The target was a DUF7079 domain-containing protein from Burkholderiaceae.

Target sequence: MGHQIDQQARERIWTTMAEFFVDNRIDYDYQASKICVYPSKELKKIFFREVAPVCGPNALTAAPPIWLSFDDQTVIDEVRKLLLKRDASAFFRLRHELSVLYLRMTLNGIWQEVEKAITRQRGRATCA

Starting nanobody, numbered sequentially: EVQLVESGGGLVQAGGSLRLSCVASGISVRNAPLAWYRQPPGNERDWVATIIFDLLLYADSVKGRFTVSRDNAKNTLYLQMNSLEPEDTATYYCWDVIRDIWGQGTLVTVSS

Predicted structure:
Amino acid sequence: MGHQIDQQARERIWTTMAEFFVDNRIDYDYQASKICVYPSKELKKIFFREVAPVCGPNALTAAPPIWLSFDDQTVIDEVRKLLLKRDASAFFRLRHELSVLYLRMTLNGIWQEVEKAITRQRGRATCA
Amino acid sequence: EVQLVESGGGLVQAGGSLRLSCVASGISVRNAPLAWYRQPPGNERDWVATIIFDLLLYADSVKGRFTVSRDNAKNTLYLQMNSLEPEDTATYYCWDVIRDIWGQGTLVTVSS
């Protein structure tokens, strides 16, 4: 028993988390309610190591692109591609580790809001 | 659109100096993980240097001779190359680590 993260669950987490990187107002409680059944430690790993490398540059771009939402299949495809590249070569593995280091330093504020929202949803028993 | 444009390459005598520039657009160079690579004629790209935040890392072959810096006001990454050797002959590339974007390169030729 326990809330294991199979591939289908992982893809749902990916598309849910992508919504934290849009240029629009973010409903942290709504999105967190979809994922708060999973352990925060595992969610934090997925956030910084899988979703942020794909979606985080949108939040860090100096030019003002307007991203109102991410297409779910595009997010899934791009995360899969990233992870395959990481596993395929030492060069892309090093690139991935440097990216994660940078993203942990620059996007921690978003994660803090996500973690607070996860805690609120668990306290309210509104995890889907 | 994110672009990196290198310049400053040319022909220089051994022992000489050059400063390469990498001008970024569409991103800020402030704190960003950026790198210099070089591709000697007929060879693969070799790592030269990386800057991330205030951390500076250099390949052993260039330590003490090359210096990376950035000018946030000009949105530019620099590579100062001193005591150049013929083995430094290469096309030099600037690389945005998190976006996997390369510039088109600038050729440095060091004659003996």
């Amino acid at each position: 028993m326990g809330h294991q993260i199979d591939q289908q669950a992982r893809e749902r987490i990916w598309t849910t988390m992508a919504e934290f990187f849009v240029d629009n107002r973010i409903d942290y409680d709504y999105q967190a309610s979809k994922i708060c059944v999973y352990p925060s430690k595992e969610l934090k790993k997925i956030f910084f190591r899988e979703v942020a490398p794909v979606c985080g540059p949108n939040a860090l771009t100096a030019a003002p692109p307007i991203w109102l939402s991410f297409d779910d299949q595009t997010v899934i495809d791009e995360v899969r591609k990233l992870l395959l590249k990481r596993d395929a070569s030492a060069f892309f593995r090093l690139r991935h580790e440097l990216s994660v280091l940078y993203l942990r330093m620059t996007l921690n504020g978003i994660w803090q809001e996500v973690e607070k929202a996860i805690t609120r949803q668990r306290g309210r028993a509104t995890c889907a | 659109e994110v672009q990196l444009v290198e310049s400053g390459g040319g022909l220089v005598q051994a022992g000489g100096s050059l400063r390469l520039s990498c001008v970024a657009s569409g991103i800020s160079v402030r704190n960003a993980p950026l790198a210099w690579y070089r591709q000697p004629p007929g060879n693969e790209r070799d790592w030269v240097a990386t800057i991330i935040f205030d951390l500076l890392l250099y390949a052993d072959s260039v330590k003490g001779r090359f210096t990376v810096s950035r000018d946030n006001a000009k949105n530019t990454l620099y590579l100062q190359m001193n005591s150049l050797e013929p083995e430094d002959t290469a096309t030099y590339y600037c690389w945005d680590v998190i976006r996997d974007i390369w510039g088109q390169g600038t050729l440095v030729t060091v004659s003996s």

All structures and binding outcomes here were computed, and none was checked by experiment.

The first candidate was V97I in CDR3. The binder's Val97 lay against target Arg95 and Leu98, and its backbone hydrogen-bonded to Arg95. The swap made predicted binding weaker. No reliable pose emerged, so the reason is uncertain, but this spot may have had no room for an extra carbon.

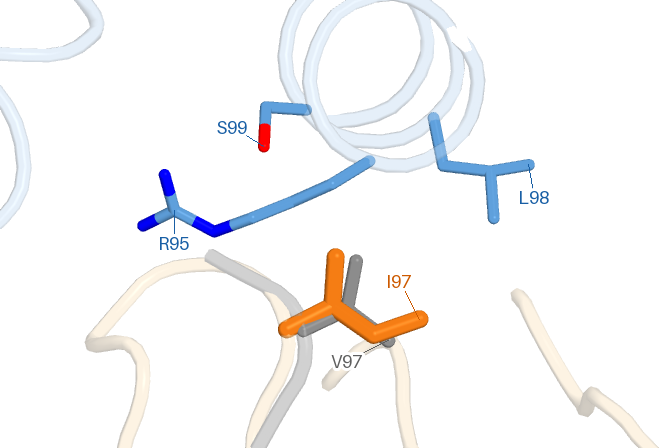
V97I beside target Arg95, Leu98 and Ser99, with the old side chain in gray, the new one in orange and the target's residues in blue. The close-ups each come from a single predicted structure, whose polar contacts are dashed; the discussion ignores those that don't recur across predictions.

R99M replaced a CDR3 arginine that only grazed target Pro57, Leu60, Thr61 and Arg95. Its binding outlook was likely negative. The complex could not be modelled with confidence. Methionine is long and flexible too, so the missing charge or hydrogen-bond donors may have mattered.

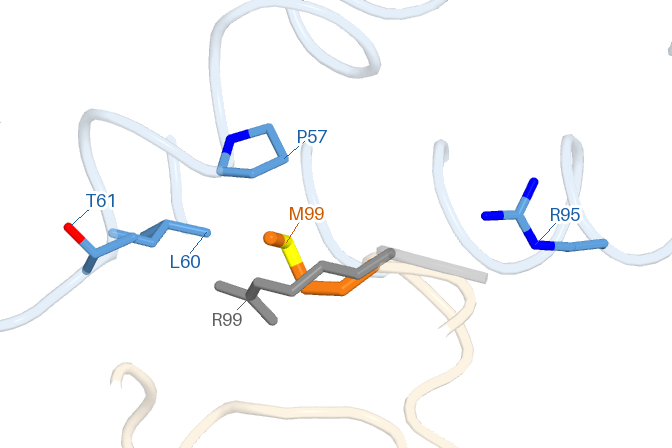
R99M with target Pro57, Leu60, Thr61 and Arg95.

R99N put a short amide in place of the same lightly touching arginine. The predicted outcome was a loss of affinity, again without a dependable pose. Asparagine can donate hydrogen bonds, which suggested that polarity without arginine's reach or charge was not enough.

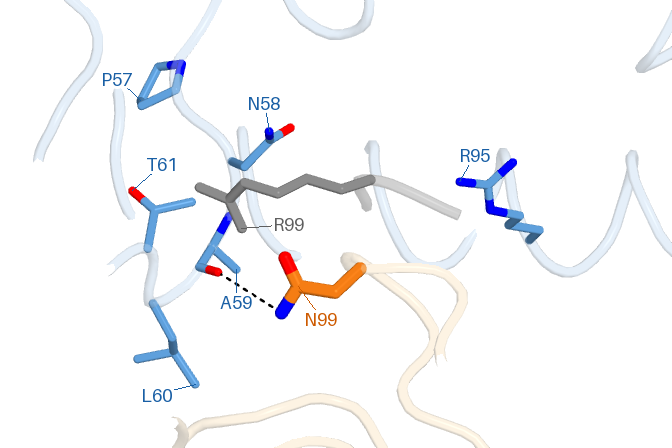
R99N with target Pro57 through Thr61, and Arg95.

L55I changed a CDR2 leucine that had no lasting contact with the target. It made computed binding stronger and became the parent. Ile55 stayed clear of the target as well, so the contacts did not explain the gain.

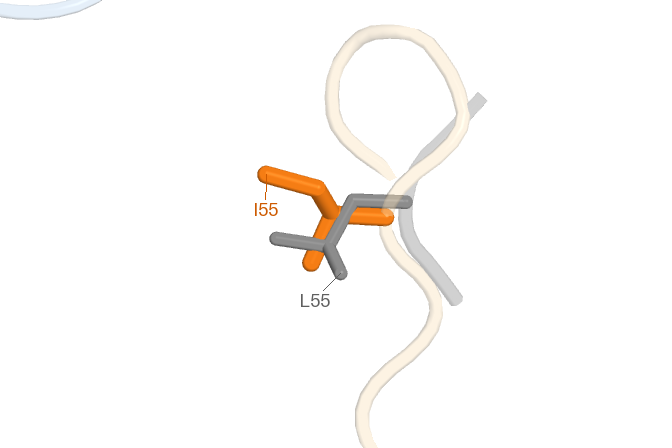
L55I, with no target residue near enough to draw.

F53W enlarged a CDR2 ring that rested on target Tyr102 and Met105. The predicted binding outlook was strongly negative. No trustworthy pose was found, and the larger indole may have fitted poorly where a phenyl ring had sat.

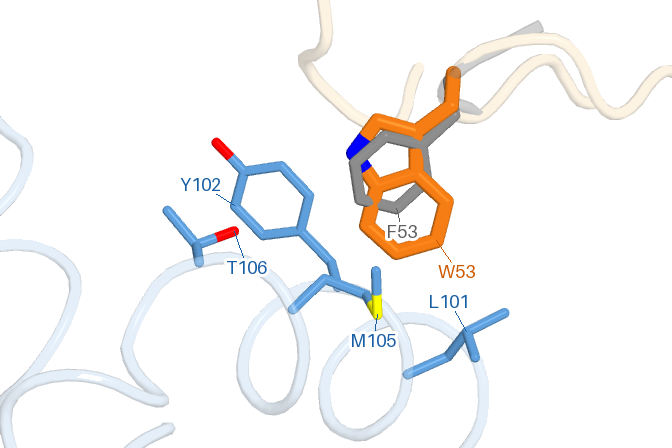
F53W with target Leu101, Tyr102, Met105 and Thr106.

R99S shortened the binder's Arg99, which in this parent leaned on target Pro57. A large loss of affinity was predicted. The binder's placement became uncertain, plausibly because serine offered neither the reach nor the charge of arginine.

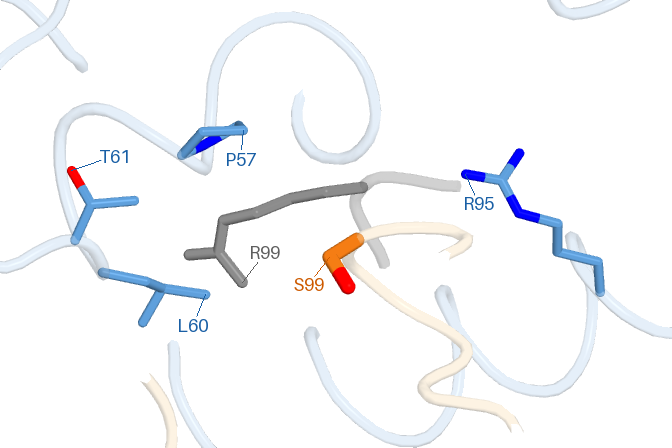
R99S with target Pro57, Leu60, Thr61 and Arg95.

A32S added a hydroxyl to a CDR1 alanine that brushed target Tyr102. It made predicted binding much weaker and left no convincing pose. A polar group may have been costly in a tight spot beside the tyrosine ring.

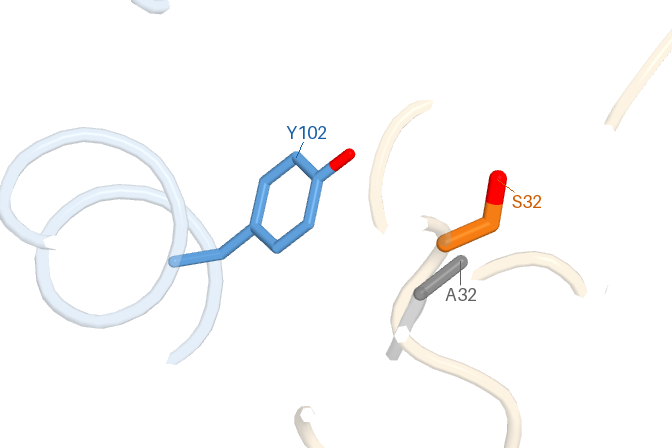
A32S next to target Tyr102.

I27F introduced an aromatic ring in CDR1, where Ile27 had made no consistent target contact. The computed binding outlook was strongly positive, and this candidate became the parent. Phe27 touched target Leu60 only lightly, but the binder's Arg99 gained a hydrogen bond to the Leu60 backbone. The ring may have helped indirectly, by settling CDR1 and CDR3 against this part of the target.

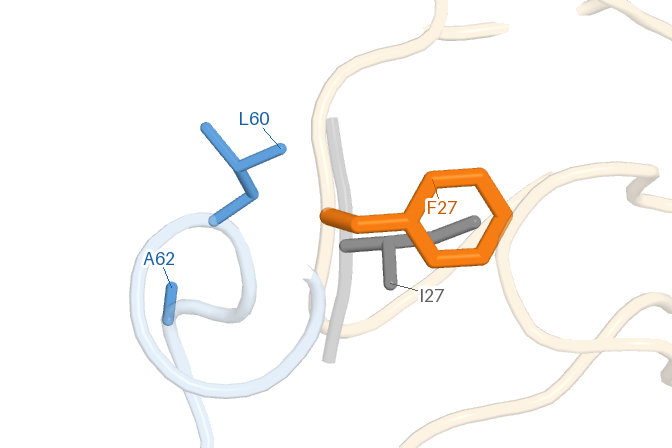
I27F with target Leu60 and Ala62.

R30Y exchanged a CDR1 arginine that skimmed target Tyr102. The predicted outcome was essentially no change in affinity, and the parent was kept. Tyr30 made the same faint contact, suggesting that this position was too peripheral for charge or aromaticity to count for much.

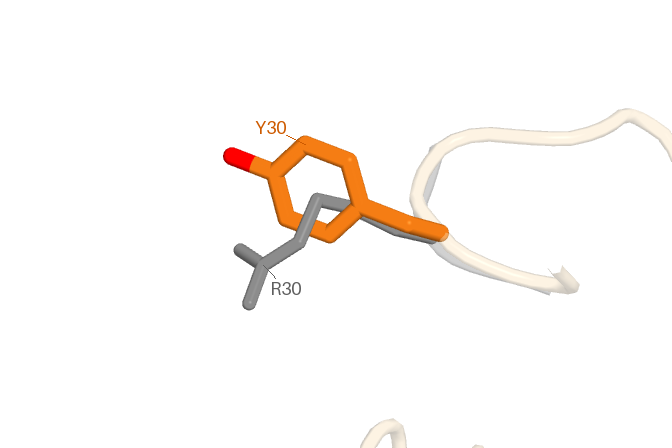
R30Y, with no target residue within drawing range.

R99V removed the binder's Arg99, which now hydrogen-bonded to target Thr61 and the backbone of Leu60. It made modelled binding far weaker. There was no reliable pose to inspect, but valine's side chain cannot form hydrogen bonds. Like methionine, asparagine and serine, it lacked the long, charged arm that this position seemed to need.

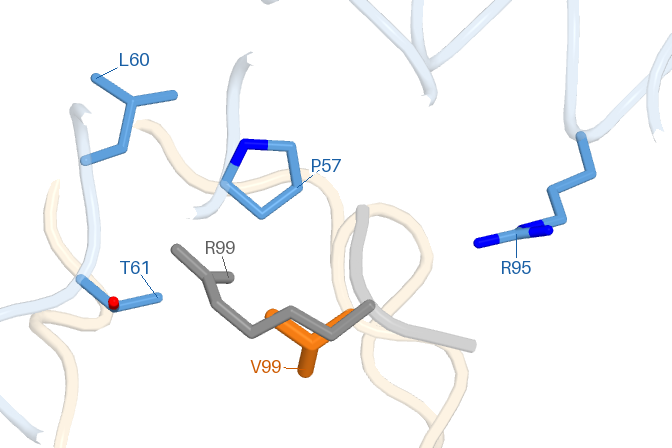
R99V with target Pro57, Leu60, Thr61 and Arg95.

S28T added a methyl group to a CDR1 serine with no regular target contact. Its binding outlook was likely neutral, and the parent stayed. Thr28 also kept away from the target, which probably left the methyl little to affect.

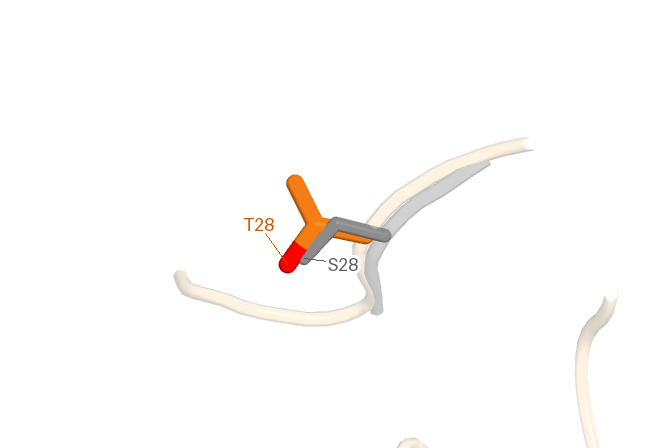
S28T, with no target residue close enough to show.

N31I placed a branched hydrocarbon at the binder's Asn31 in CDR1, which had just reached target Tyr102. The predicted outcome was a large loss of affinity, and no firm pose was obtained. So faint a contact hardly accounted for this, and the asparagine may instead have supported the shape of its own loop.

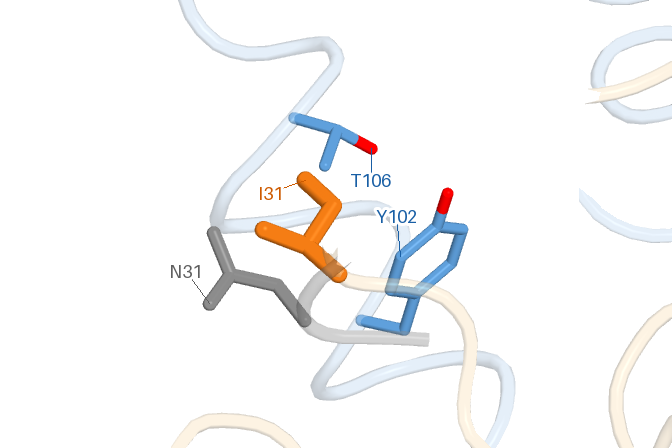
N31I with target Tyr102 and Thr106.

W95Y reduced the size of a CDR3 aromatic that lay against target Phe91 and Arg95. It made predicted binding stronger and was carried forward as the parent. The binder's Tyr95 still packed against Phe91 but no longer against Arg95. The smaller ring may have let neighbouring residues seat better, though no new contact at this position explained the gain.

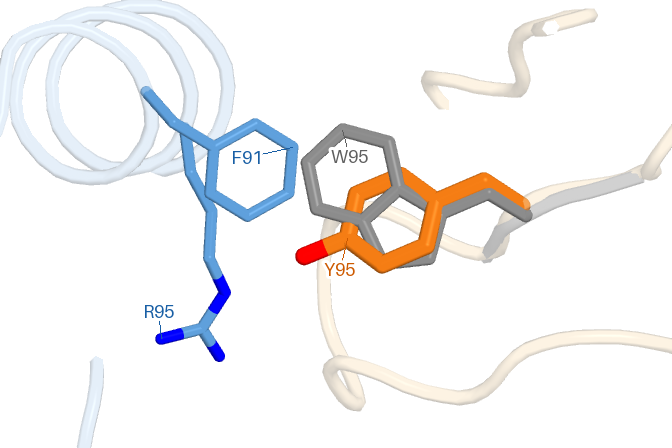
W95Y with target Phe91 and Arg95.

N31T put a small polar residue in place of the binder's Asn31, still in slight contact with target Tyr102. The computed binding outlook was strongly negative. Thr31 kept that contact, while the binder's Ile52 lost its packing against target Leu98. The binder's Phe53 gained contact with target Thr106, and its Tyr95 formed a hydrogen bond to target Arg95. These scattered changes suggested a shifted fit. Threonine and isoleucine both branch at the beta carbon, and CDR1 may have needed a backbone shape that asparagine adopts more easily.

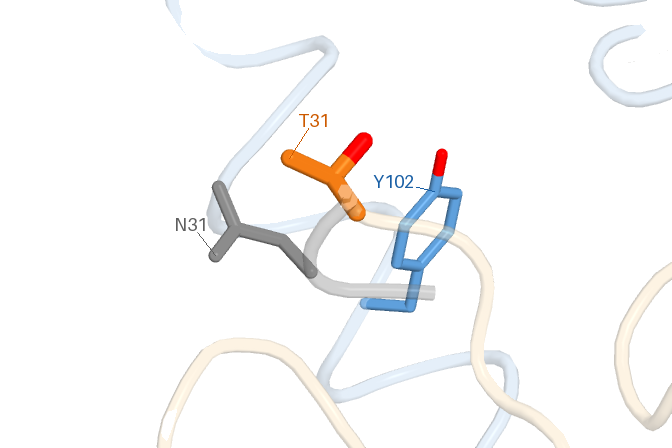
N31T next to target Tyr102.

F27I restored the original isoleucine where the binder's Phe27 grazed target Leu60. The prediction was a large drop in affinity. Ile27 had no stable target contact, the backbone hydrogen bond between binder Gly26 and target Ala62 disappeared, and binder Ile52 came off target Leu98. A new hydrogen bond from binder Tyr95 to target Arg95 did not compensate. This supported the idea that Phe27 held CDR1 in position.

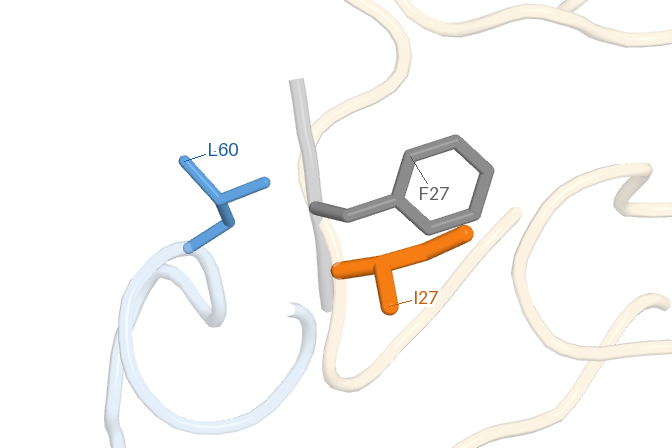
F27I next to target Leu60.

F53I took the aromatic ring from the binder's Phe53, which sat against target Tyr102 and Met105. It made predicted binding much weaker. Ile53 kept Met105 but lost Tyr102, even as binder Ile98 picked up target Leu103 and binder Tyr95 hydrogen-bonded to target Arg95. Together with F53W, this suggested that the site needed a flat ring of about phenylalanine's size.

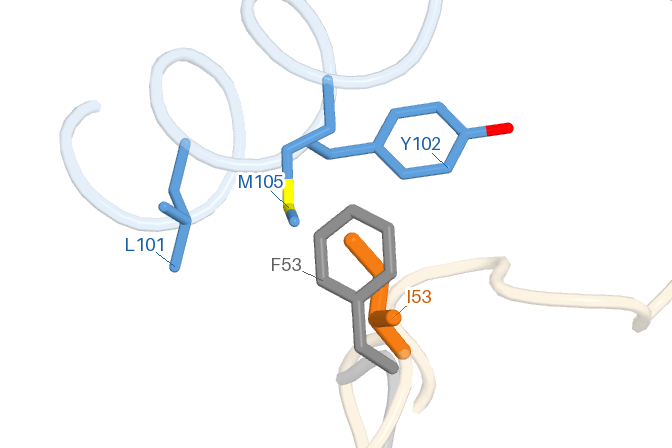
F53I with target Leu101, Tyr102 and Met105.

The best design overall was I27F/L55I/W95Y, with a confidently modelled interface and far better predicted binding than the starting nanobody.

Final sequence: EVQLVESGGGLVQAGGSLRLSCVASGFSVRNAPLAWYRQPPGNERDWVATIIFDILLYADSVKGRFTVSRDNAKNTLYLQMNSLEPEDTATYYCYDVIRDIWGQGTLVTVSS

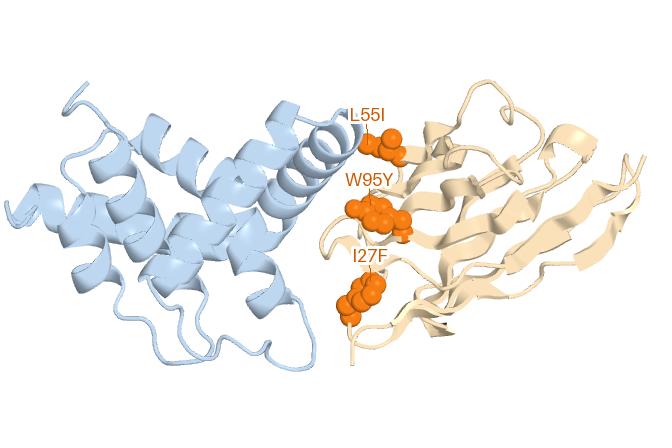
The whole final complex, with the target in pale blue, the binder in pale orange and the side chains that differ from the start as orange spheres.

The predictions favored a binder that covered the target's helical face from Phe91 to Met105 with closely fitted, mostly nonpolar side chains. Target Phe91 was met by the binder's Tyr37, Tyr95 and Trp102, with tyrosine preferred to tryptophan at 95. Target Tyr102 was surrounded by the binder's Ala32, Pro33, Phe53 and Ile98, while binder Ile52 covered target Leu98 and Leu101. Target Arg95 hydrogen-bonded to the backbones of binder Val97 and Ile98, and binder Asp100 lay against it.

At the target's Leu60 to Ala62 stretch, the predictions favored backbone hydrogen bonds from binder Arg99 and Gly26, apparently supported by a ring at binder position 27. Away from the target, they preferred isoleucine at 55 and tolerated the swaps at 28 and 30. They argued against replacing the binder's Arg99, enlarging Val97, adding a hydroxyl at 32, using beta-branched residues at 31, or trading Phe53 for a bulkier or nonaromatic side chain. Extra contacts were no guide on their own, since the hydrogen bond from binder Tyr95 to target Arg95 appeared in several candidates predicted to bind much more weakly.